# Editing a nanobody against a ribosomal subunit interface protein

The target was a ribosomal subunit interface protein, or possibly one domain of it, from the Parcubacteria group.

Target sequence: MRVLIKTTNFSLTPALENLIQEKLVLPVEKLIAKIDEKTNIIFDIELAKTSQRHQKGRIWRAEAQLSLPGRKTPLRAEAVAESLRIAVDETKKEILREIKKYRHKN

Starting binder, a 117-residue nanobody (VHH): QVQLQESGGGLVEAGGSLRLSCLGSGLTSSVFAIGWFRQAPGKEREFVASIGWIFGTTNYADSVKGRFTISRDNAKNTVYLQMSSLKPEDTAVYYCAGGRTGEWYVWGQGTQVTVSS

Folding the sequences together gives this model.
């Protein structure tokens, strides 16, 4: 699985890199390991700190997109939260549900 | 299995430069980062620098900032430590390690760096 990351309005630290790999990348990779062996699956991650102050401190956004065989569009998940950890965790939960649906259908 | 092999150590005069190499084999997504550590005689092993394997995020100990540069060549499965402006206090065995920040679970054999005054 090839992982691409984009960050907006903040810099990735080693601690944040560990968080993303442990909480988002590794769980996704484990669920798709059999599919990934035969296809070059791309996992796109976008993380942002927003400038909108009116969201009650929910300034962190995480988005994940996973390109899988037999689909026209990638599986997609996103979350906005008070911390990057929460946004990543909620995005993970959503993308894992979408992968499980895909695996049961195919 | 993950294996790491250091090279490039040796004897160098103070103010000189060396480049260490860490060749990785069997690297998987469970190896989040490659780090360099060093241990001088009678001292504890200390962190020198690290680089994220996927994202390339770098980190340096304060004692080496501005003098040492960590880099990677993913095509060669190799991490480099470029050491410049070397001091006698940089004398140590340098170890390459694989794992993640705060948890290093694969270690190379070490390479000796000796900086003479």

The target site comprised helical residues Pro14, Glu17, Asn18, Ile20, Gln21, Glu22, Val25, Leu26 and Glu29, strand residues Val3 and Ile5, and loop residues Leu12 and Thr13. Numbering is sequential along each chain, not by an antibody scheme.

A script chose edits in the binder's complementarity-determining regions (CDRs), and each trial was compared with its parent, the best design up to that point. All structures and outcomes were computational predictions, not laboratory measurements.

## 1. Positions 32, 56 and 58

The edits were phenylalanine 32 to tyrosine in CDR1, with glycine 56 to tyrosine and threonine 58 to tyrosine in CDR2. The starting design could not be placed reliably on the target, so the original contacts were unknown. The sequence containing these edits was predicted to bind more loosely and was discarded. Its placement was also uncertain, leaving the result unexplained.

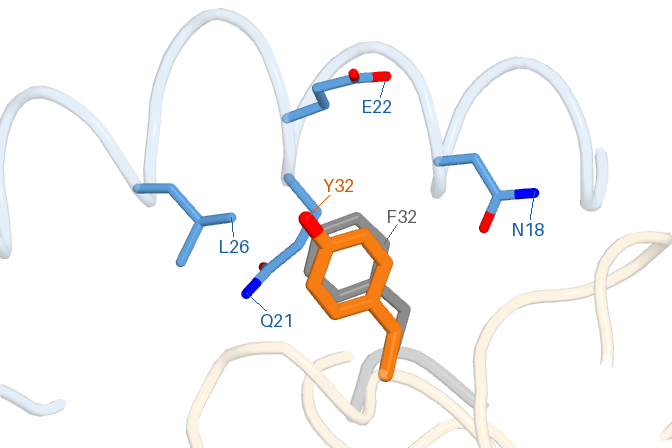
Phenylalanine 32 to tyrosine (old side chain gray, new orange), with target Asn18, Gln21, Glu22 and Leu26 (blue). Only one of the repeated predictions is pictured each time, with dashes for its possible hydrogen bonds; the description keeps to bonds found in a majority of the models.

## 2. Positions 55, 100 and 101

Phenylalanine 55 to arginine in CDR2 was combined with arginine 100 to leucine and threonine 101 to isoleucine in CDR3, again without known contacts. The variant's computed affinity appeared lower than that of the parent, which was retained. No dependable binding geometry emerged to suggest why.

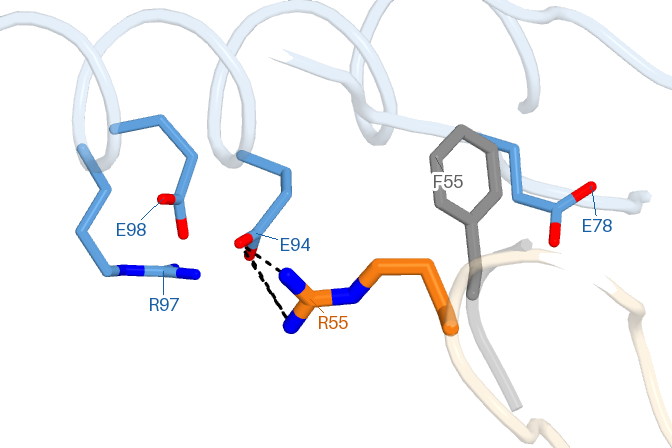
Phenylalanine 55 to arginine, with the old binder superimposed on the new pose and target Glu78, Glu94, Arg97 and Glu98 drawn.

## 3. Positions 29, 32 and 57

The starting design received serine 29 to leucine and phenylalanine 32 to tyrosine in CDR1, plus threonine 57 to leucine in CDR2. Relative to the parent, these edits made a poorer predicted binder and were dropped. Neither complex was defined well enough to interpret.

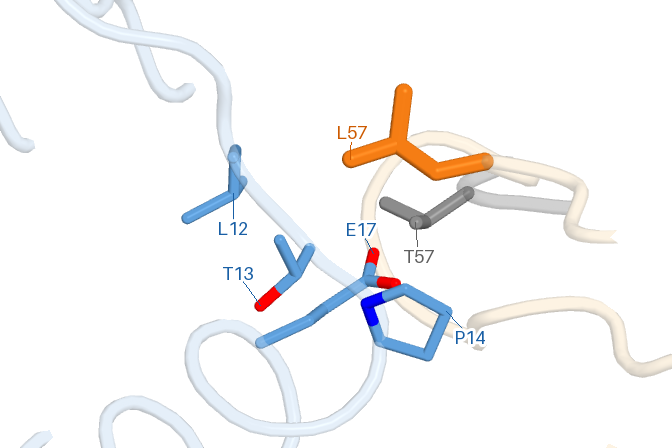
Threonine 57 to leucine, with target Leu12, Thr13, Pro14 and Glu17.

## 4. Position 57

The sole edit was threonine 57 to valine in CDR2, where the threonine's contacts were unknown. With valine introduced, predicted affinity rose, and the variant became the parent.

The binder now had a credible placement, with Val57 resting against target Leu12, Thr13, Pro14 and Glu17. Valine resembles threonine in shape but carries a methyl in place of the hydroxyl, which probably suited the nonpolar surface offered by Leu12 and Pro14.

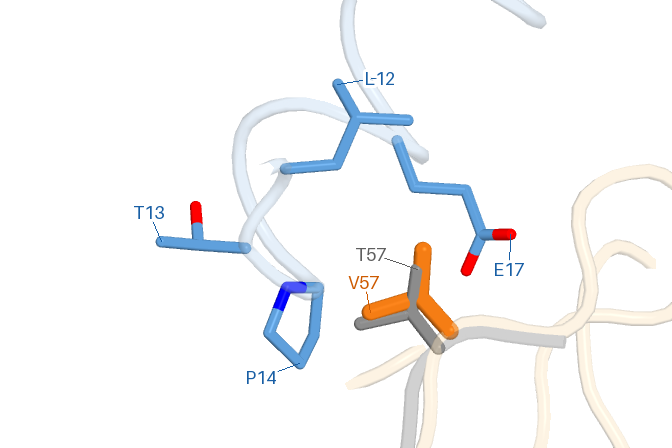
Threonine 57 to valine, with target Leu12, Thr13, Pro14 and Glu17.

## 5. Positions 32, 56 and 101

The edits were phenylalanine 32 to histidine, glycine 56 to tyrosine and threonine 101 to glutamine. In the parent, Phe32 lay against target Gln21 and Glu22, Gly56 grazed Glu17, and Thr101 contacted Pro14 and shared a backbone hydrogen bond with Asn18.

The resulting nanobody was modelled as a far looser binder than the parent and was rejected. Its position became uncertain. Poorer ring packing or crowding where glycine had been could have contributed, but no edit was isolated.

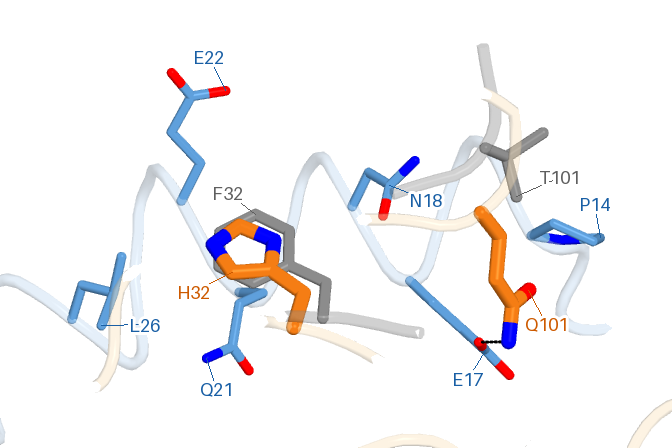
Phenylalanine 32 to histidine and threonine 101 to glutamine, with target Pro14, Glu17, Asn18, Gln21, Glu22 and Leu26.

## 6. Position 101

Threonine 101 to arginine replaced the CDR3 residue that met target Pro14 and Asn18. With this edit, predicted binding weakened greatly, and the parent stood. No new contacts could be assigned. The long, charged side chain may have been hard to accommodate as this particular parent sat on the target.

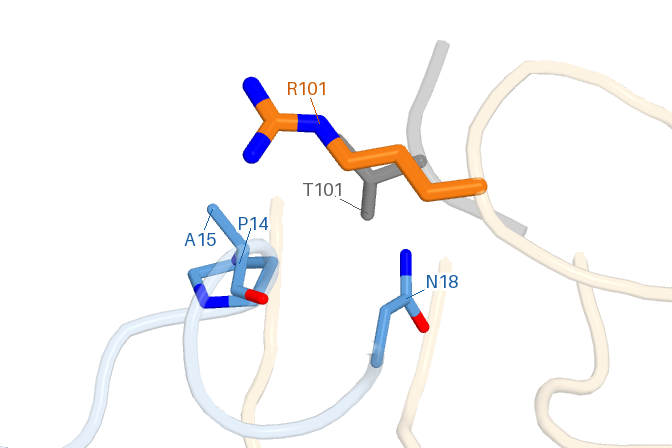
Threonine 101 to arginine, with target Pro14, Ala15 and Asn18.

## 7. Position 30

Serine 30 to histidine altered a CDR1 residue with no consistent target contact. The sequence containing histidine was predicted to bind about as tightly as the parent and was not carried forward. His30 only brushed target Leu26, presumably too lightly to matter.

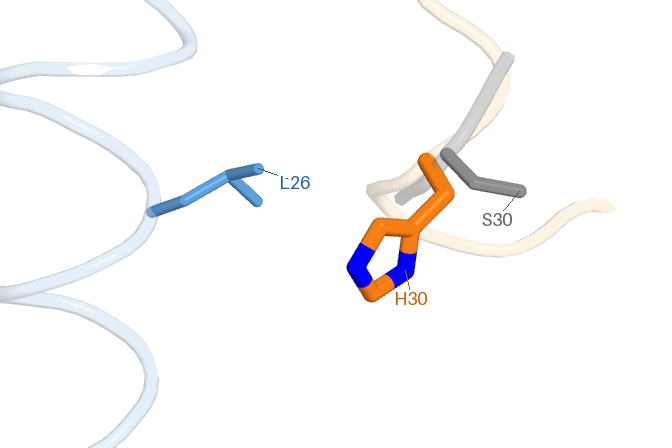
Serine 30 to histidine, with target Leu26.

## 8. Positions 29, 57 and 100

This trial combined serine 29 to threonine, valine 57 to threonine and arginine 100 to lysine. Ser29 had skimmed target Leu26 and Glu29, Val57 had covered the Pro14 patch, and Arg100 had contacted Asn18 and formed a salt bridge with Glu22.

The variant's computed affinity appeared lower than that of the parent, which was kept. The complex was no longer well defined. Restoring the hydroxyl at position 57 was a plausible cause, given trial 4, although the other edits could have contributed.

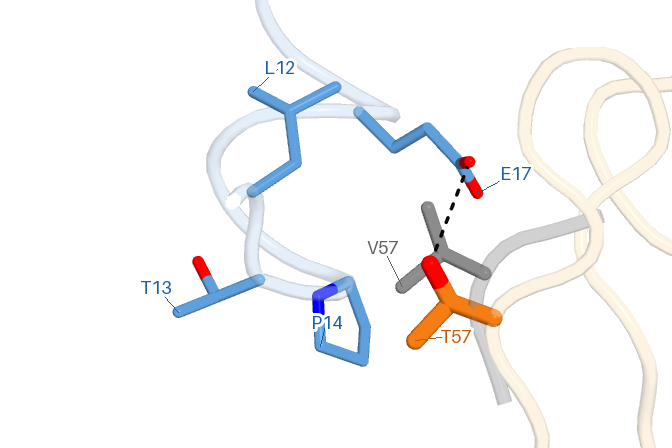
Valine 57 to threonine, with target Leu12, Thr13, Pro14 and Glu17.

## 9. Positions 30, 55 and 102

The edits were serine 30 to histidine, phenylalanine 55 to alanine and, in CDR3, glycine 102 to aspartate. Ser30 and Gly102 lacked stable contacts, whereas Phe55 lay against target Val3, Ile5, Leu12, Glu17, Ile20 and Gln21. Relative to the parent, the edits made a far better predicted binder, and all three were carried forward.

His30 rested on target Leu26, Ala55 touched Ile5 and Glu17 and shared a backbone hydrogen bond with the latter, and Asp102 found no lasting partner. Binder Ser29 and Val31 gained backbone hydrogen bonds with target Gln21, and binder Ile54 reached Ile5. In CDR3, Arg100 lost its packing against target Asn18, while Thr101 lost its Pro14 contact and its backbone bond with Asn18.

Removing the bulky ring may have let CDR1 and CDR2 settle closer to the helix. However, the alanine and aspartate were never tested separately, and histidine alone had made little difference.

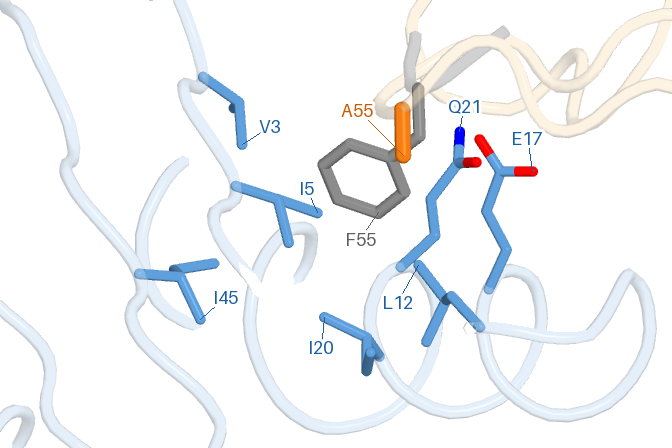
Phenylalanine 55 to alanine, with target Val3, Ile5, Leu12, Glu17, Ile20, Gln21 and Ile45.

## 10. Position 32

Phenylalanine 32 to alanine removed a CDR1 ring that spanned target Asn18, Gln21, Glu22 and Leu26. With alanine introduced, predicted affinity fell sharply, and the edit was discarded. The binder had no reliable placement. A methyl group probably could not replace the ring's broad contact with leucine and the carbon portions of the polar side chains.

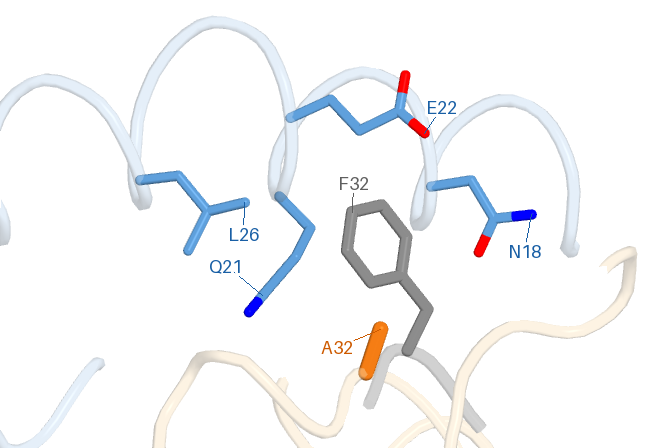
Phenylalanine 32 to alanine, with target Asn18, Gln21, Glu22 and Leu26.

## 11. Position 32

Phenylalanine 32 to histidine put a smaller, polar ring at the same helical patch. The resulting nanobody was modelled as a far looser binder than the parent, so phenylalanine stayed. His32 retained contact with target Gln21 and Glu22 but not Asn18 or Leu26. This suggested that size and hydrophobicity mattered here, beyond simply having an aromatic ring.

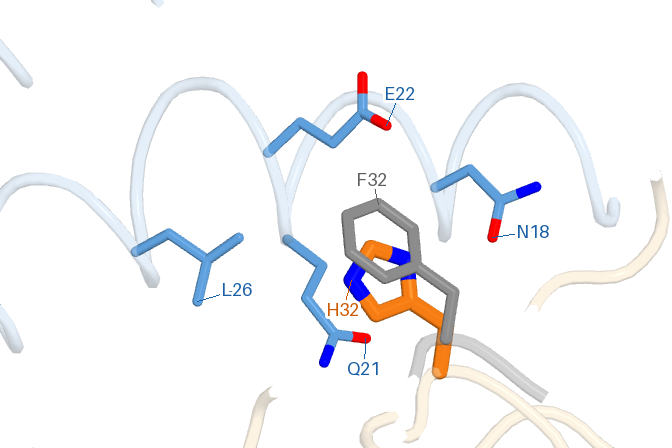
Phenylalanine 32 to histidine, with target Asn18, Gln21, Glu22 and Leu26.

## 12. Position 54

Isoleucine 54 to lysine changed a CDR2 residue nestled against target Ile5, Glu17, Ile20 and Gln21, with a backbone hydrogen bond to Glu17. With lysine, predicted binding weakened greatly, and the edit was rejected. No trustworthy pose remained. Placing a charge against the target's isoleucines, between strand and helix, was probably costly.

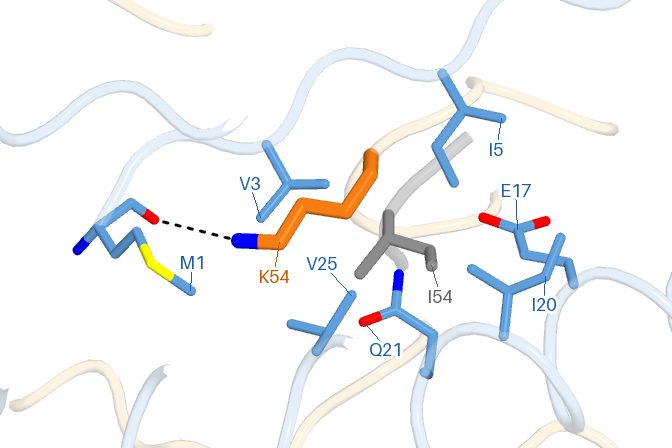
Isoleucine 54 to lysine, with target Met1, Val3, Ile5, Glu17, Ile20, Gln21 and Val25.

## 13. Positions 30, 57 and 101

The edits were histidine 30 to lysine, valine 57 to isoleucine and threonine 101 to isoleucine. His30 had contacted target Leu26, Val57 had occupied the Pro14 patch with a backbone hydrogen bond to Glu17, and Thr101 had hydrogen-bonded to Asn18.

The sequence containing these edits was predicted to bind much more loosely and was dropped. Its contacts could not be resolved. Extra bulk at 57 or loss of the hydroxyl at 101 might have mattered, but the three effects were inseparable.

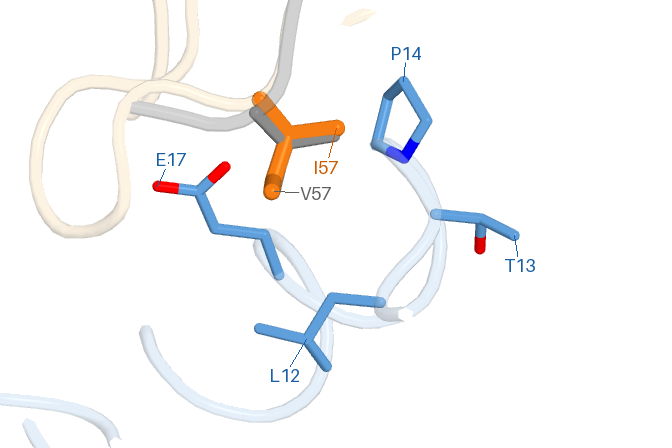
Valine 57 to isoleucine, with target Leu12, Thr13, Pro14 and Glu17.

## 14. Position 29

Serine 29 to lysine replaced a CDR1 residue that hydrogen-bonded to target Glu29 and shared a backbone bond with Gln21. The variant's computed affinity appeared lower than the parent's, and serine was retained.

Lys29 lay against target Leu26 and Glu29 without those bonds or a salt bridge. Binder His30 also lost contact with target Leu26, as did binder Ile54 with Ile20. The longer side chain seemingly unsettled the fit despite its complementary charge.

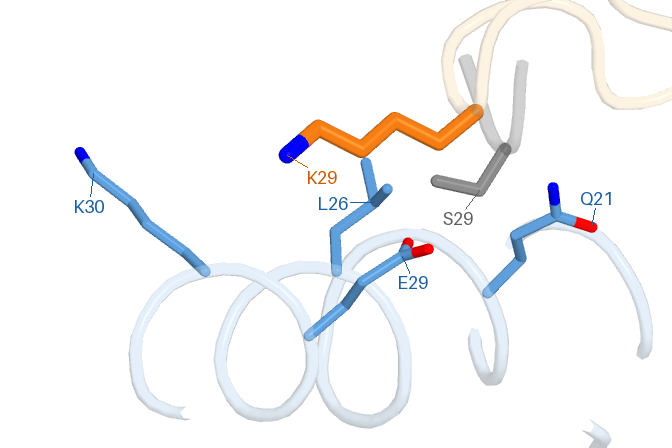
Serine 29 to lysine, with target Gln21, Leu26, Glu29 and Lys30.

## 15. Position 54

Isoleucine 54 to alanine shortened the side chain that met target Ile5, Glu17, Ile20 and Gln21. Relative to the parent, this made a far poorer predicted binder, which was discarded. Its placement was uncertain. Together with the lysine result, this implied that the position needed nonpolar bulk as well as an absence of charge.

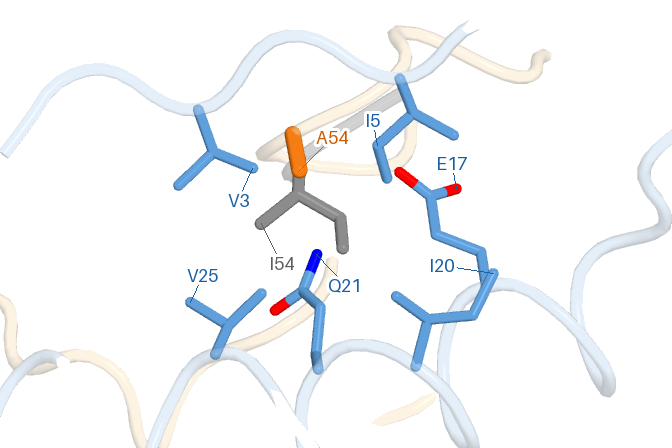
Isoleucine 54 to alanine, with target Val3, Ile5, Glu17, Ile20, Gln21 and Val25.

## 16. Position 101

Threonine 101 to arginine was applied to the current parent, in which the threonine hydrogen-bonded to target Asn18. With arginine introduced, predicted affinity rose, and the edit was kept.

Arg101 lay against target Pro14, formed a salt bridge with Glu17 and hydrogen-bonded to Asn18, while binder Arg100 gained a backbone bond with Asn18. The same edit had been strongly unfavorable in trial 6. The parents differed only by the edits of trial 9, which may have repositioned the binder enough for arginine to fit and pair with the glutamate.

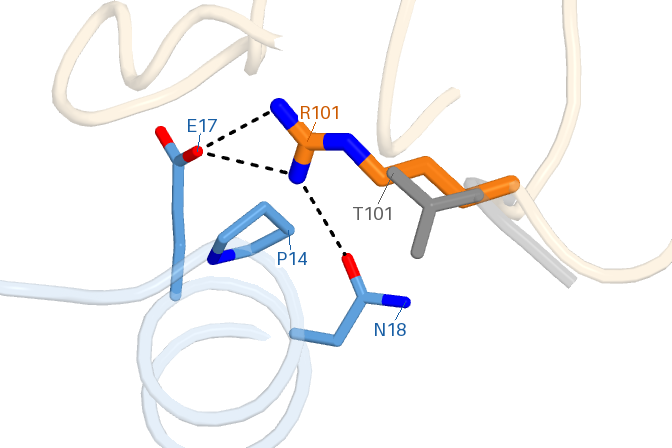
Threonine 101 to arginine, with target Pro14, Glu17 and Asn18.

## Final design and target preferences

Trial 16 gave the best design: QVQLQESGGGLVEAGGSLRLSCLGSGLTSHVFAIGWFRQAPGKEREFVASIGWIAGVTNYADSVKGRFTISRDNAKNTVYLQMSSLKPEDTAVYYCAGGRRDEWYVWGQGTQVTVSS

It carried serine 30 to histidine, phenylalanine 55 to alanine, threonine 57 to valine, threonine 101 to arginine and glycine 102 to aspartate. Its predicted binding was far better than that of the start, with moderate confidence in the interface.

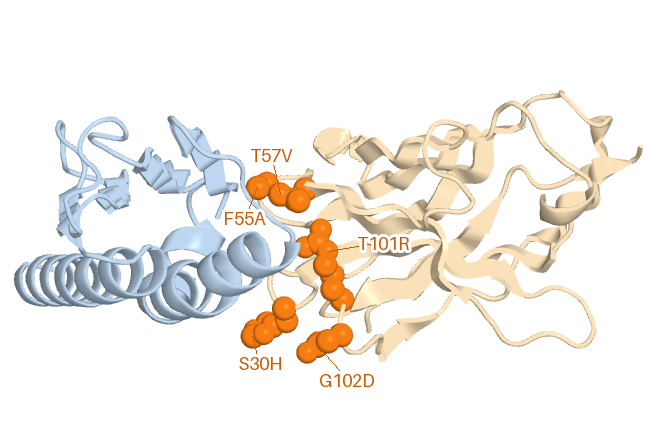
The final complex, with the target pale blue, the binder pale orange and side chains differing from the start as orange spheres.

The predictions favored well-fitted nonpolar side chains at three binder positions: phenylalanine at 32 across the target helix, isoleucine at 54 against target Ile5 and Ile20, and valine at 57 beside target Leu12 and Pro14. Around these, binder residues 54 to 57 shared backbone hydrogen bonds with target Glu17, as did binder Ser29 and Val31 with Gln21. Binder His30, Trp53 and Asn59 added contacts with target Leu26, Gln21 and Pro14, respectively. A small hydrogen-bonding residue was preferred at 29, and alanine at 55 was favored as part of a combination. Arginines at 100 and 101 paired with target Glu22 and Glu17, although Arg101 helped only after positions 30, 55 and 102 had changed. The predictions argued against smaller or more polar residues at 32 and 54, threonine at 57 and lysine at 29.